The target is the tRNA(fMet)-specific endonuclease VapC from Archaea.

Target sequence: MLYLDANFFIFALLDRTDRGVEARRLQQTIVEGKERAITSSLALDEVMWVLIKGKKRHLLRAAIEGIYSTPNLDVVEVSSTAPLLALGFIEKYDLKLRDAFHIAVIRENEMETIISDDEDFDRIEWIKRIKF

Starting nanobody, numbered sequentially along the chain: QVQLQESGGGLVQAGGSLRLSCAASGTTFSIYAMGWYRQAPGKERELVAGISSGGITDYADSVKSRFTISRDNAKNTVYLQMNSLKPEDTAVYYCAAYSPDGPFFPYWGQGTQVTVSS

In silico complex, binder last:
């Protein structure tokens, strides 16, 4: 089971390079049921922010509804205690704020695999990072 | 699977007008977000104008007030009205469609050439 952060969805939606092609290929394997994935409401907030700041408001509905309707992909909540867990990860691993919250969600869902190009996750000994 | 076909490109003098059309087939067009992108030689493809299923529009700053995006859901067609054309608008123009039913990645047309002479 894979955790997808906001950058995965942004690349799948907008990126026209090999990175975007690989993101869309992985999304298709999730749709086909070869992989199962989760993301969080935090990741969706970040996707919306990127679209708004990039003057792509016309994509907001399609992106959010598309994520929610993707087969074998669950959007999970960020718990009321996630900030405490994220604080611990910031202090232990020197993570950026958003990265620490993604790790908190992964931990609360008993996962260990993230799809990300962010090498900062390599600091975390119990995380398996898969580059796309 | 949606298929997109652009039309309406061509050669036009600066200050002139063109109207691009993008016909969609193979899907229910009314739920899609649609966009026009362009790519000039040696440059990256860029958003020109976008329109949501509900009619929310976005424009690149370089074309704001000169270009108008619109849609006709009965004809499964999105339009780009291009007025006051400048040589800098010379590019291949691509139609894109974004489905709200996953997967949410875009579908692209083949492109239509717009050439604006000075």

None of these binders has been made or assayed, so every structure and binding effect described here is a prediction.

The first mutant, D58E/S99R, gives a large predicted loss, with no reliable pose. The binder's D58, in CDR2, lies against target residues K55 to H58, hydrogen-bonding to the backbone of R57 and H58 and to the H58 side chain, and forming a salt bridge with R57. Glutamate keeps the charge but may reach too far for that network. Arginine also adds bulk where CDR3's S99 only grazes target A62, so either swap could be responsible.

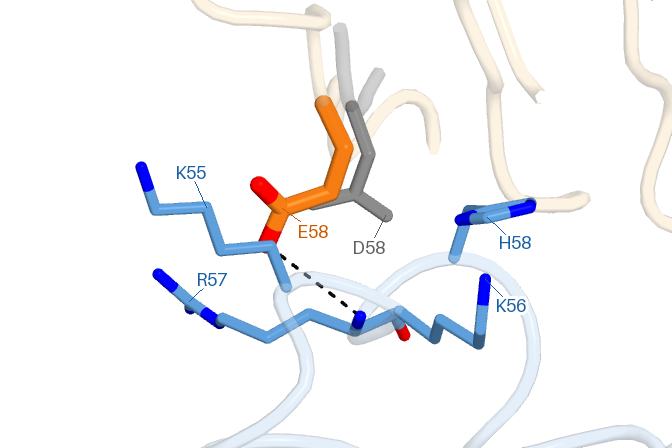
D58E beside target K55, K56, R57 and H58, with the old side chain gray, the new one orange and target residues blue. These views use one predicted model apiece and draw its polar contacts as dashes; the description keeps to bonds found in a majority of the models.

With D58F/S99I, the modelled interface deteriorates sharply and the binder cannot be placed with confidence. Phenylalanine removes the carboxylate that holds the target's R57 and H58, a plausible cause, although the branched isoleucine in CDR3 may contribute.

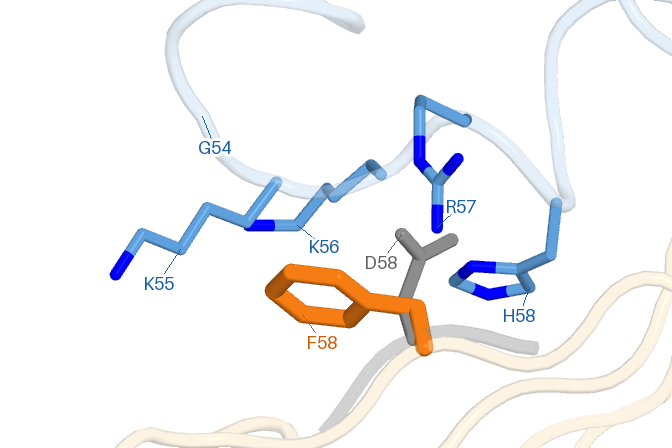
D58F, overlaid on the parent pose, with target K55 to H58.

G50S/F105L also brings a large predicted loss. In the parent sequence, CDR2's G50 just brushes target H58, and CDR3's F105 rests on target R24. Serine may crowd the histidine, and leucine gives up a flat ring against the arginine, but without a dependable pose both are conjecture.

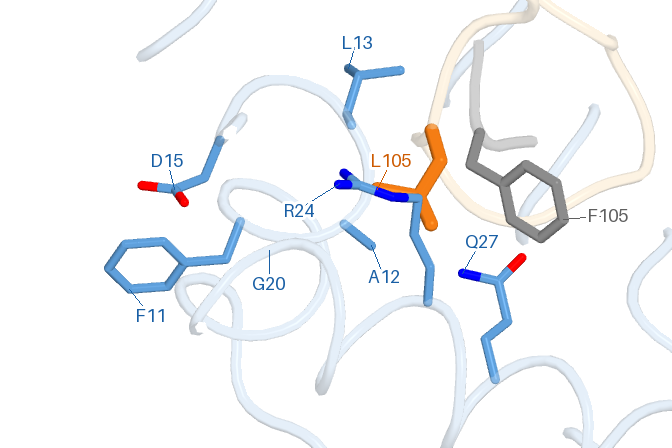
F105L, overlaid on the parent pose, near target L13, R24 and Q27.

For S53V/S99N the predicted loss is again large, and the pose uncertain. These serines, in CDR2 and CDR3, scarcely reach target R61 and A62 respectively, so lost contacts do not explain it. The larger side chains may disturb the loops themselves.

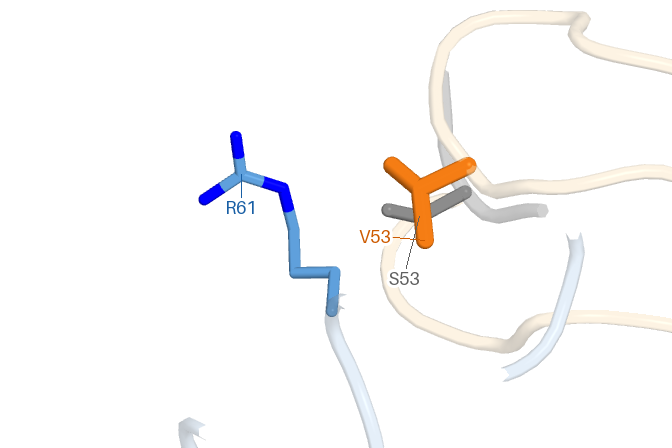
S53V beside target R61.

The mutant I56H/P100T makes the modelled interface deteriorate. In CDR2, I56 lies against target R57, whereas histidine only skims target H58, and the neighboring binder T57 loses its backbone hydrogen bond to R57. In CDR3, threonine keeps P100's backbone bond to target S69, but trades packing on E65 for A62 and drops the backbone-to-backbone bond with G66. Proline's rigidity probably helps position this loop, though both swaps cost contacts.

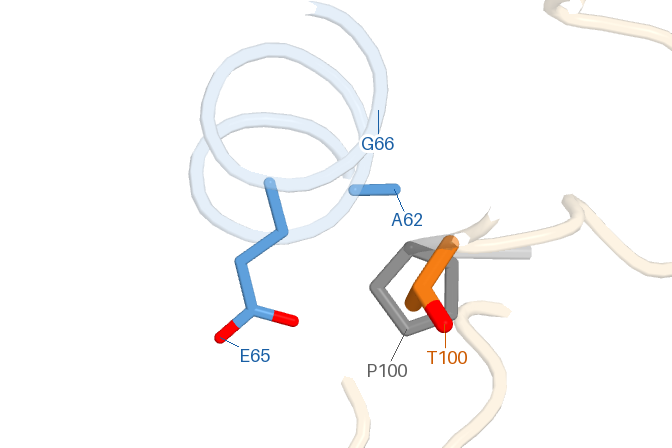
P100T with target A62, E65 and G66.

S52P/F105I yields a predicted loss, and no convincing pose emerges. The binder's S52 sits against target H58, and proline there could distort CDR2. Isoleucine replaces the ring on target R24 with a stiffer, branched side chain. The two effects cannot be separated.

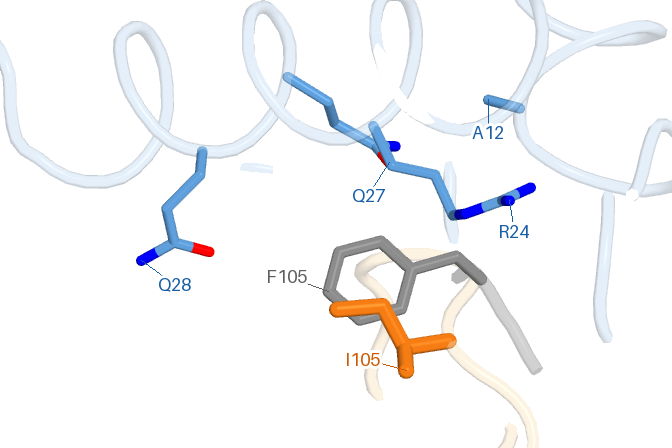
F105I with target A12, R24, Q27 and Q28.

G50R/F104E produces a large predicted loss, leaving the binding mode unresolved. CDR3's F104 contacts target L13 while its backbone hydrogen-bonds to Q27, and a carboxylate is a poor partner for that leucine. Arginine, meanwhile, puts a long cation where glycine left room beside target H58.

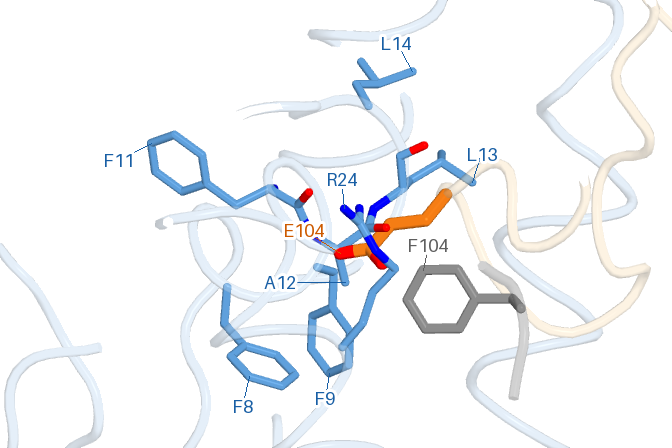
F104E, overlaid on the parent pose, near target F9, A12 and L13.

Under Y98F/F104D, the modelled interface deteriorates severely, with no trustworthy pose. CDR3's Y98 lies on target L13 and L59, and phenylalanine removes only its hydroxyl. The likelier culprit is aspartate, which again brings a charge to the hydrophobic surface around L13.

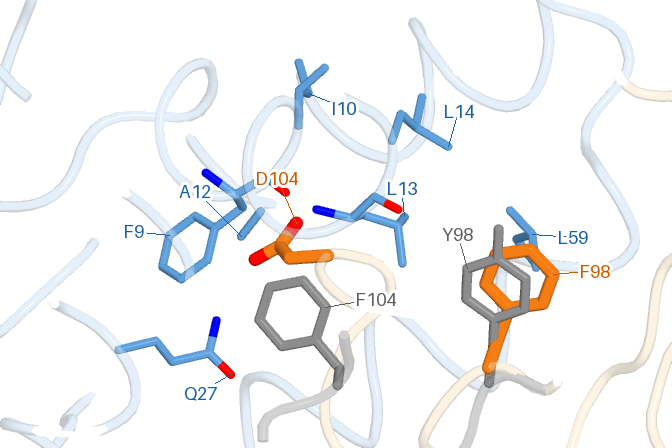
Y98F and F104D, overlaid on the parent pose, near target F9, L13, L14 and L59.

The pair G50R/F104L results in a large predicted loss and an equally uncertain placement. Leucine preserves the hydrophobic character facing target L13, so suspicion falls on the arginine beside target H58, although neither swap is tested alone.

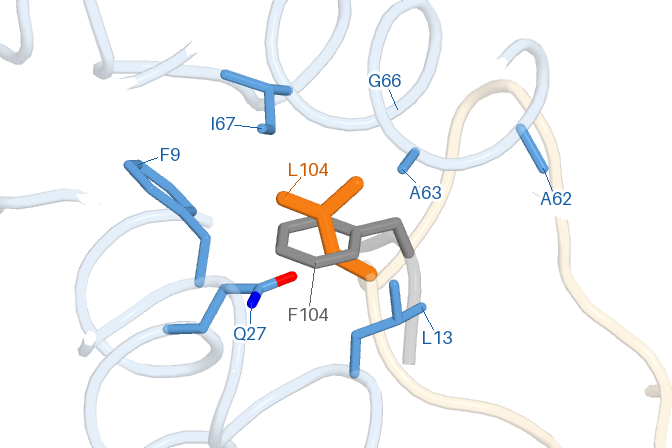
F104L, overlaid on the parent pose, with target F9, L13, A63, G66 and I67.

D58F/P103I causes a heavy predicted loss, and the complex cannot be modelled reliably. Phenylalanine again removes the polar anchor on target R57 and H58. Isoleucine also replaces the CDR3 proline that rests on target Q27 and V31, which may loosen the loop.

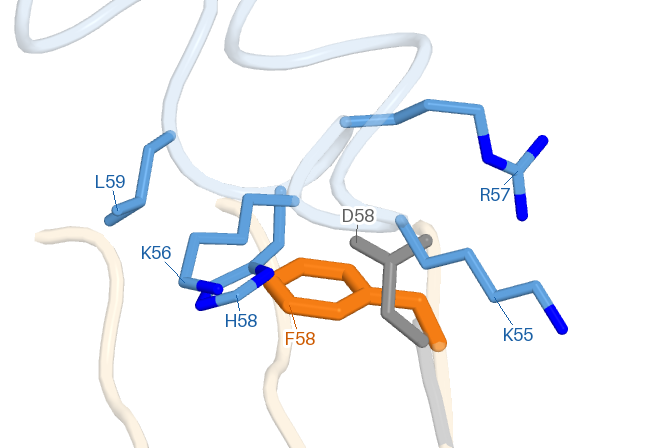
D58F, overlaid on the parent pose, with target K55 to L59.

With G50N/P100D comes a large predicted loss and no well-defined pose. Asparagine adds volume next to target H58, while aspartate removes the proline's constraint and puts an acid near target E65. Crowding and repulsion are both plausible.

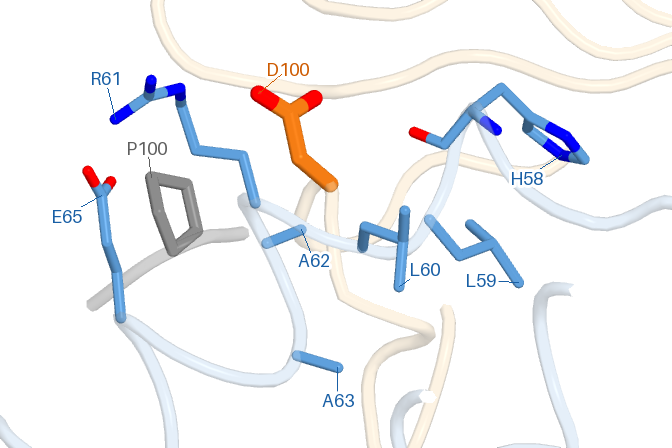
P100D, overlaid on the parent pose, near target R61, A62 and E65.

I51T/F105Q gives a predicted gain and becomes the parent sequence. The contacts do not explain why. CDR2's residue 51 makes only glancing contact with target H58 before and after, and glutamine lies on target R24 as phenylalanine did. The binder even loses two links to target R57, the T57 backbone bond and the D58 salt bridge. A polar side chain may simply suit the surface at R24.

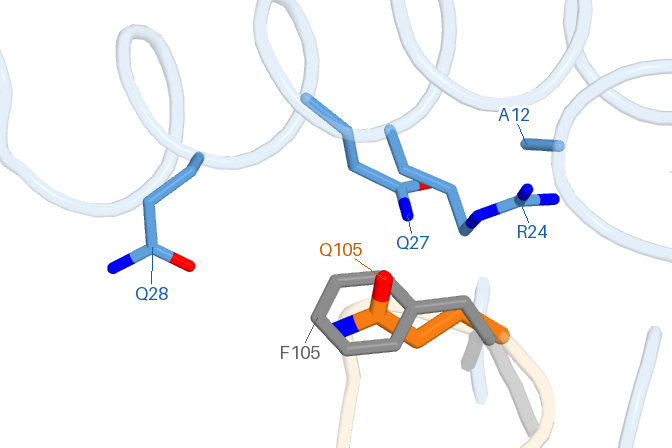
F105Q with target A12, R24, Q27 and Q28.

With S52G/F104L, the modelled interface improves greatly, and both swaps are carried forward. In the current parent, F104 touches target L13, A63 and G66. Leucine keeps these and the backbone bond to Q27 and adds F9 and I67, suggesting a better fit between the helices. Glycine 52 largely withdraws from target H58, binder I56 now reaches that histidine, and both links to target R57 return. Either swap may drive the gain, but it supports blaming arginine for the G50R/F104L loss, albeit in a different background.

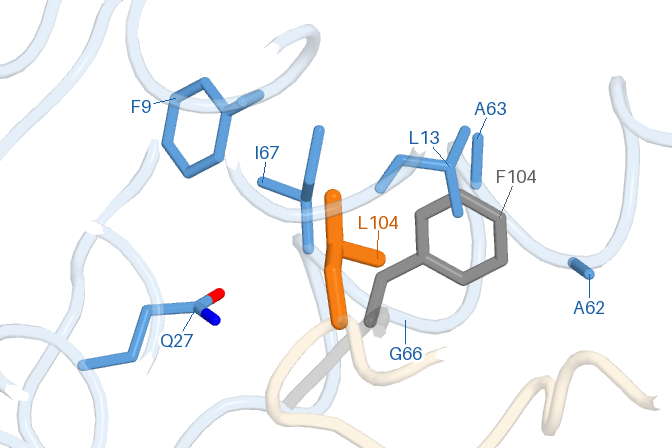
F104L with target F9, L13, Q27, A63, G66 and I67.

I56M/T57A leaves the modelled interface essentially unchanged, so the parent sequence stays. Methionine keeps contact with target R57 but not H58, and alanine makes no stable contact where threonine had a backbone bond to R57. These CDR2 contacts appear dispensable here.

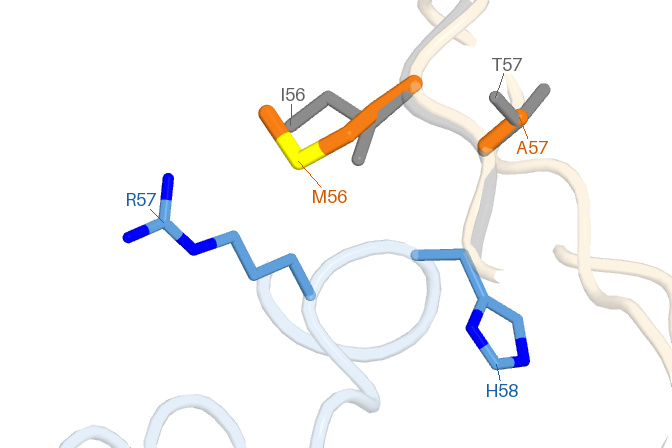
I56M and T57A beside target R57 and H58.

Y98F/D101R brings a predicted gain and is adopted as the parent sequence. Phenylalanine retains target L13 and L59 and adds L14, a cluster of leucines that plausibly prefers a ring without a hydroxyl. Binder L47 also picks up target K56, and P106 picks up L13. CDR3's residue 101 remains at the fringe of target G66 and S69, so its contacts reveal no role for the charge reversal, though one is possible. The earlier Y98F/F104D loss now looks more like the aspartate's doing.

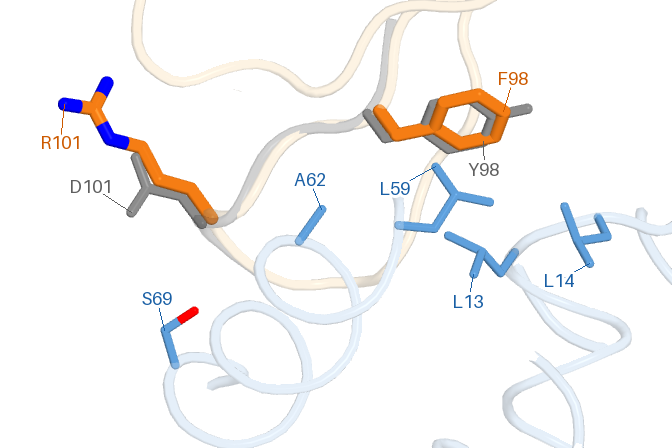
Y98F and D101R with target L13, L14, L59, A62 and S69.

For Q105W/P106I, the modelled interface deteriorates. Tryptophan lies against target R24, which Q105 by now hardly reaches, and binder G102 gains a backbone bond to target G66. However, isoleucine keeps only L13 of the proline's contacts with target L13 and R24, while binder F98 loses L14 and L104 loses L13. CDR3 seems to gain at its edge at the expense of its hydrophobic core.

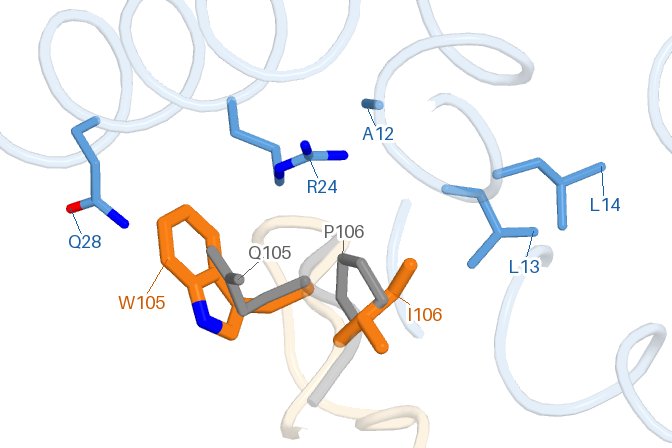
Q105W and P106I with target A12, L13, L14, R24 and Q28.

The best design overall carries I51T/S52G/Y98F/D101R/F104L/F105Q, with a confidently modelled interface and a large predicted gain over the start.

Final sequence: QVQLQESGGGLVQAGGSLRLSCAASGTTFSIYAMGWYRQAPGKERELVAGTGSGGITDYADSVKSRFTISRDNAKNTVYLQMNSLKPEDTAVYYCAAFSPRGPLQPYWGQGTQVTVSS

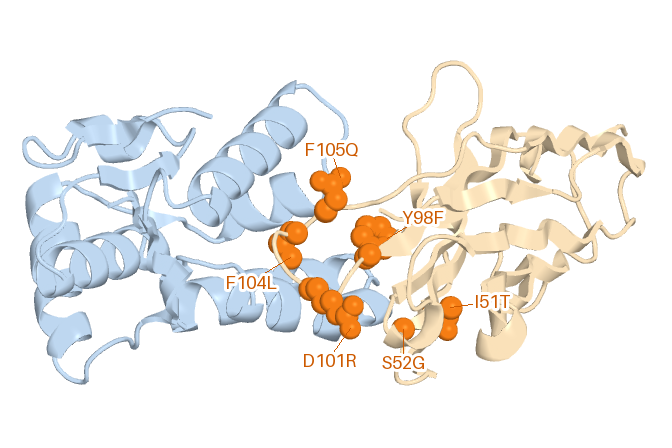
The final complex, with the target pale blue, the binder pale orange and side chains that differ from the start as orange spheres.

Against this target, the predictions favor a binder that holds two sites. One is hydrophobic and belongs to CDR3: leucine at 104 fits among target F9, A12, L13, A63, G66 and I67, and phenylalanine at 98 covers target L13, L14 and L59. Binder prolines 100, 103 and 106 contact the target and probably shape the loop, whose backbone bonds to target Q27, G66 and S69. The other site is the basic target stretch from K55 to H58, met by the binder's short, acidic D58, with framework D61 pairing with K55. Glycines at binder positions 50 and 52 leave room around target H58, and glutamine serves at 105, while 56 and 57 tolerate some change.

The predictions argue against acids at binder position 104, larger side chains at 50 or 99, and replacing D58 or the CDR3 prolines. Because every mutant carries two swaps, these preferences are inferred from pairs, and none is established for a single residue.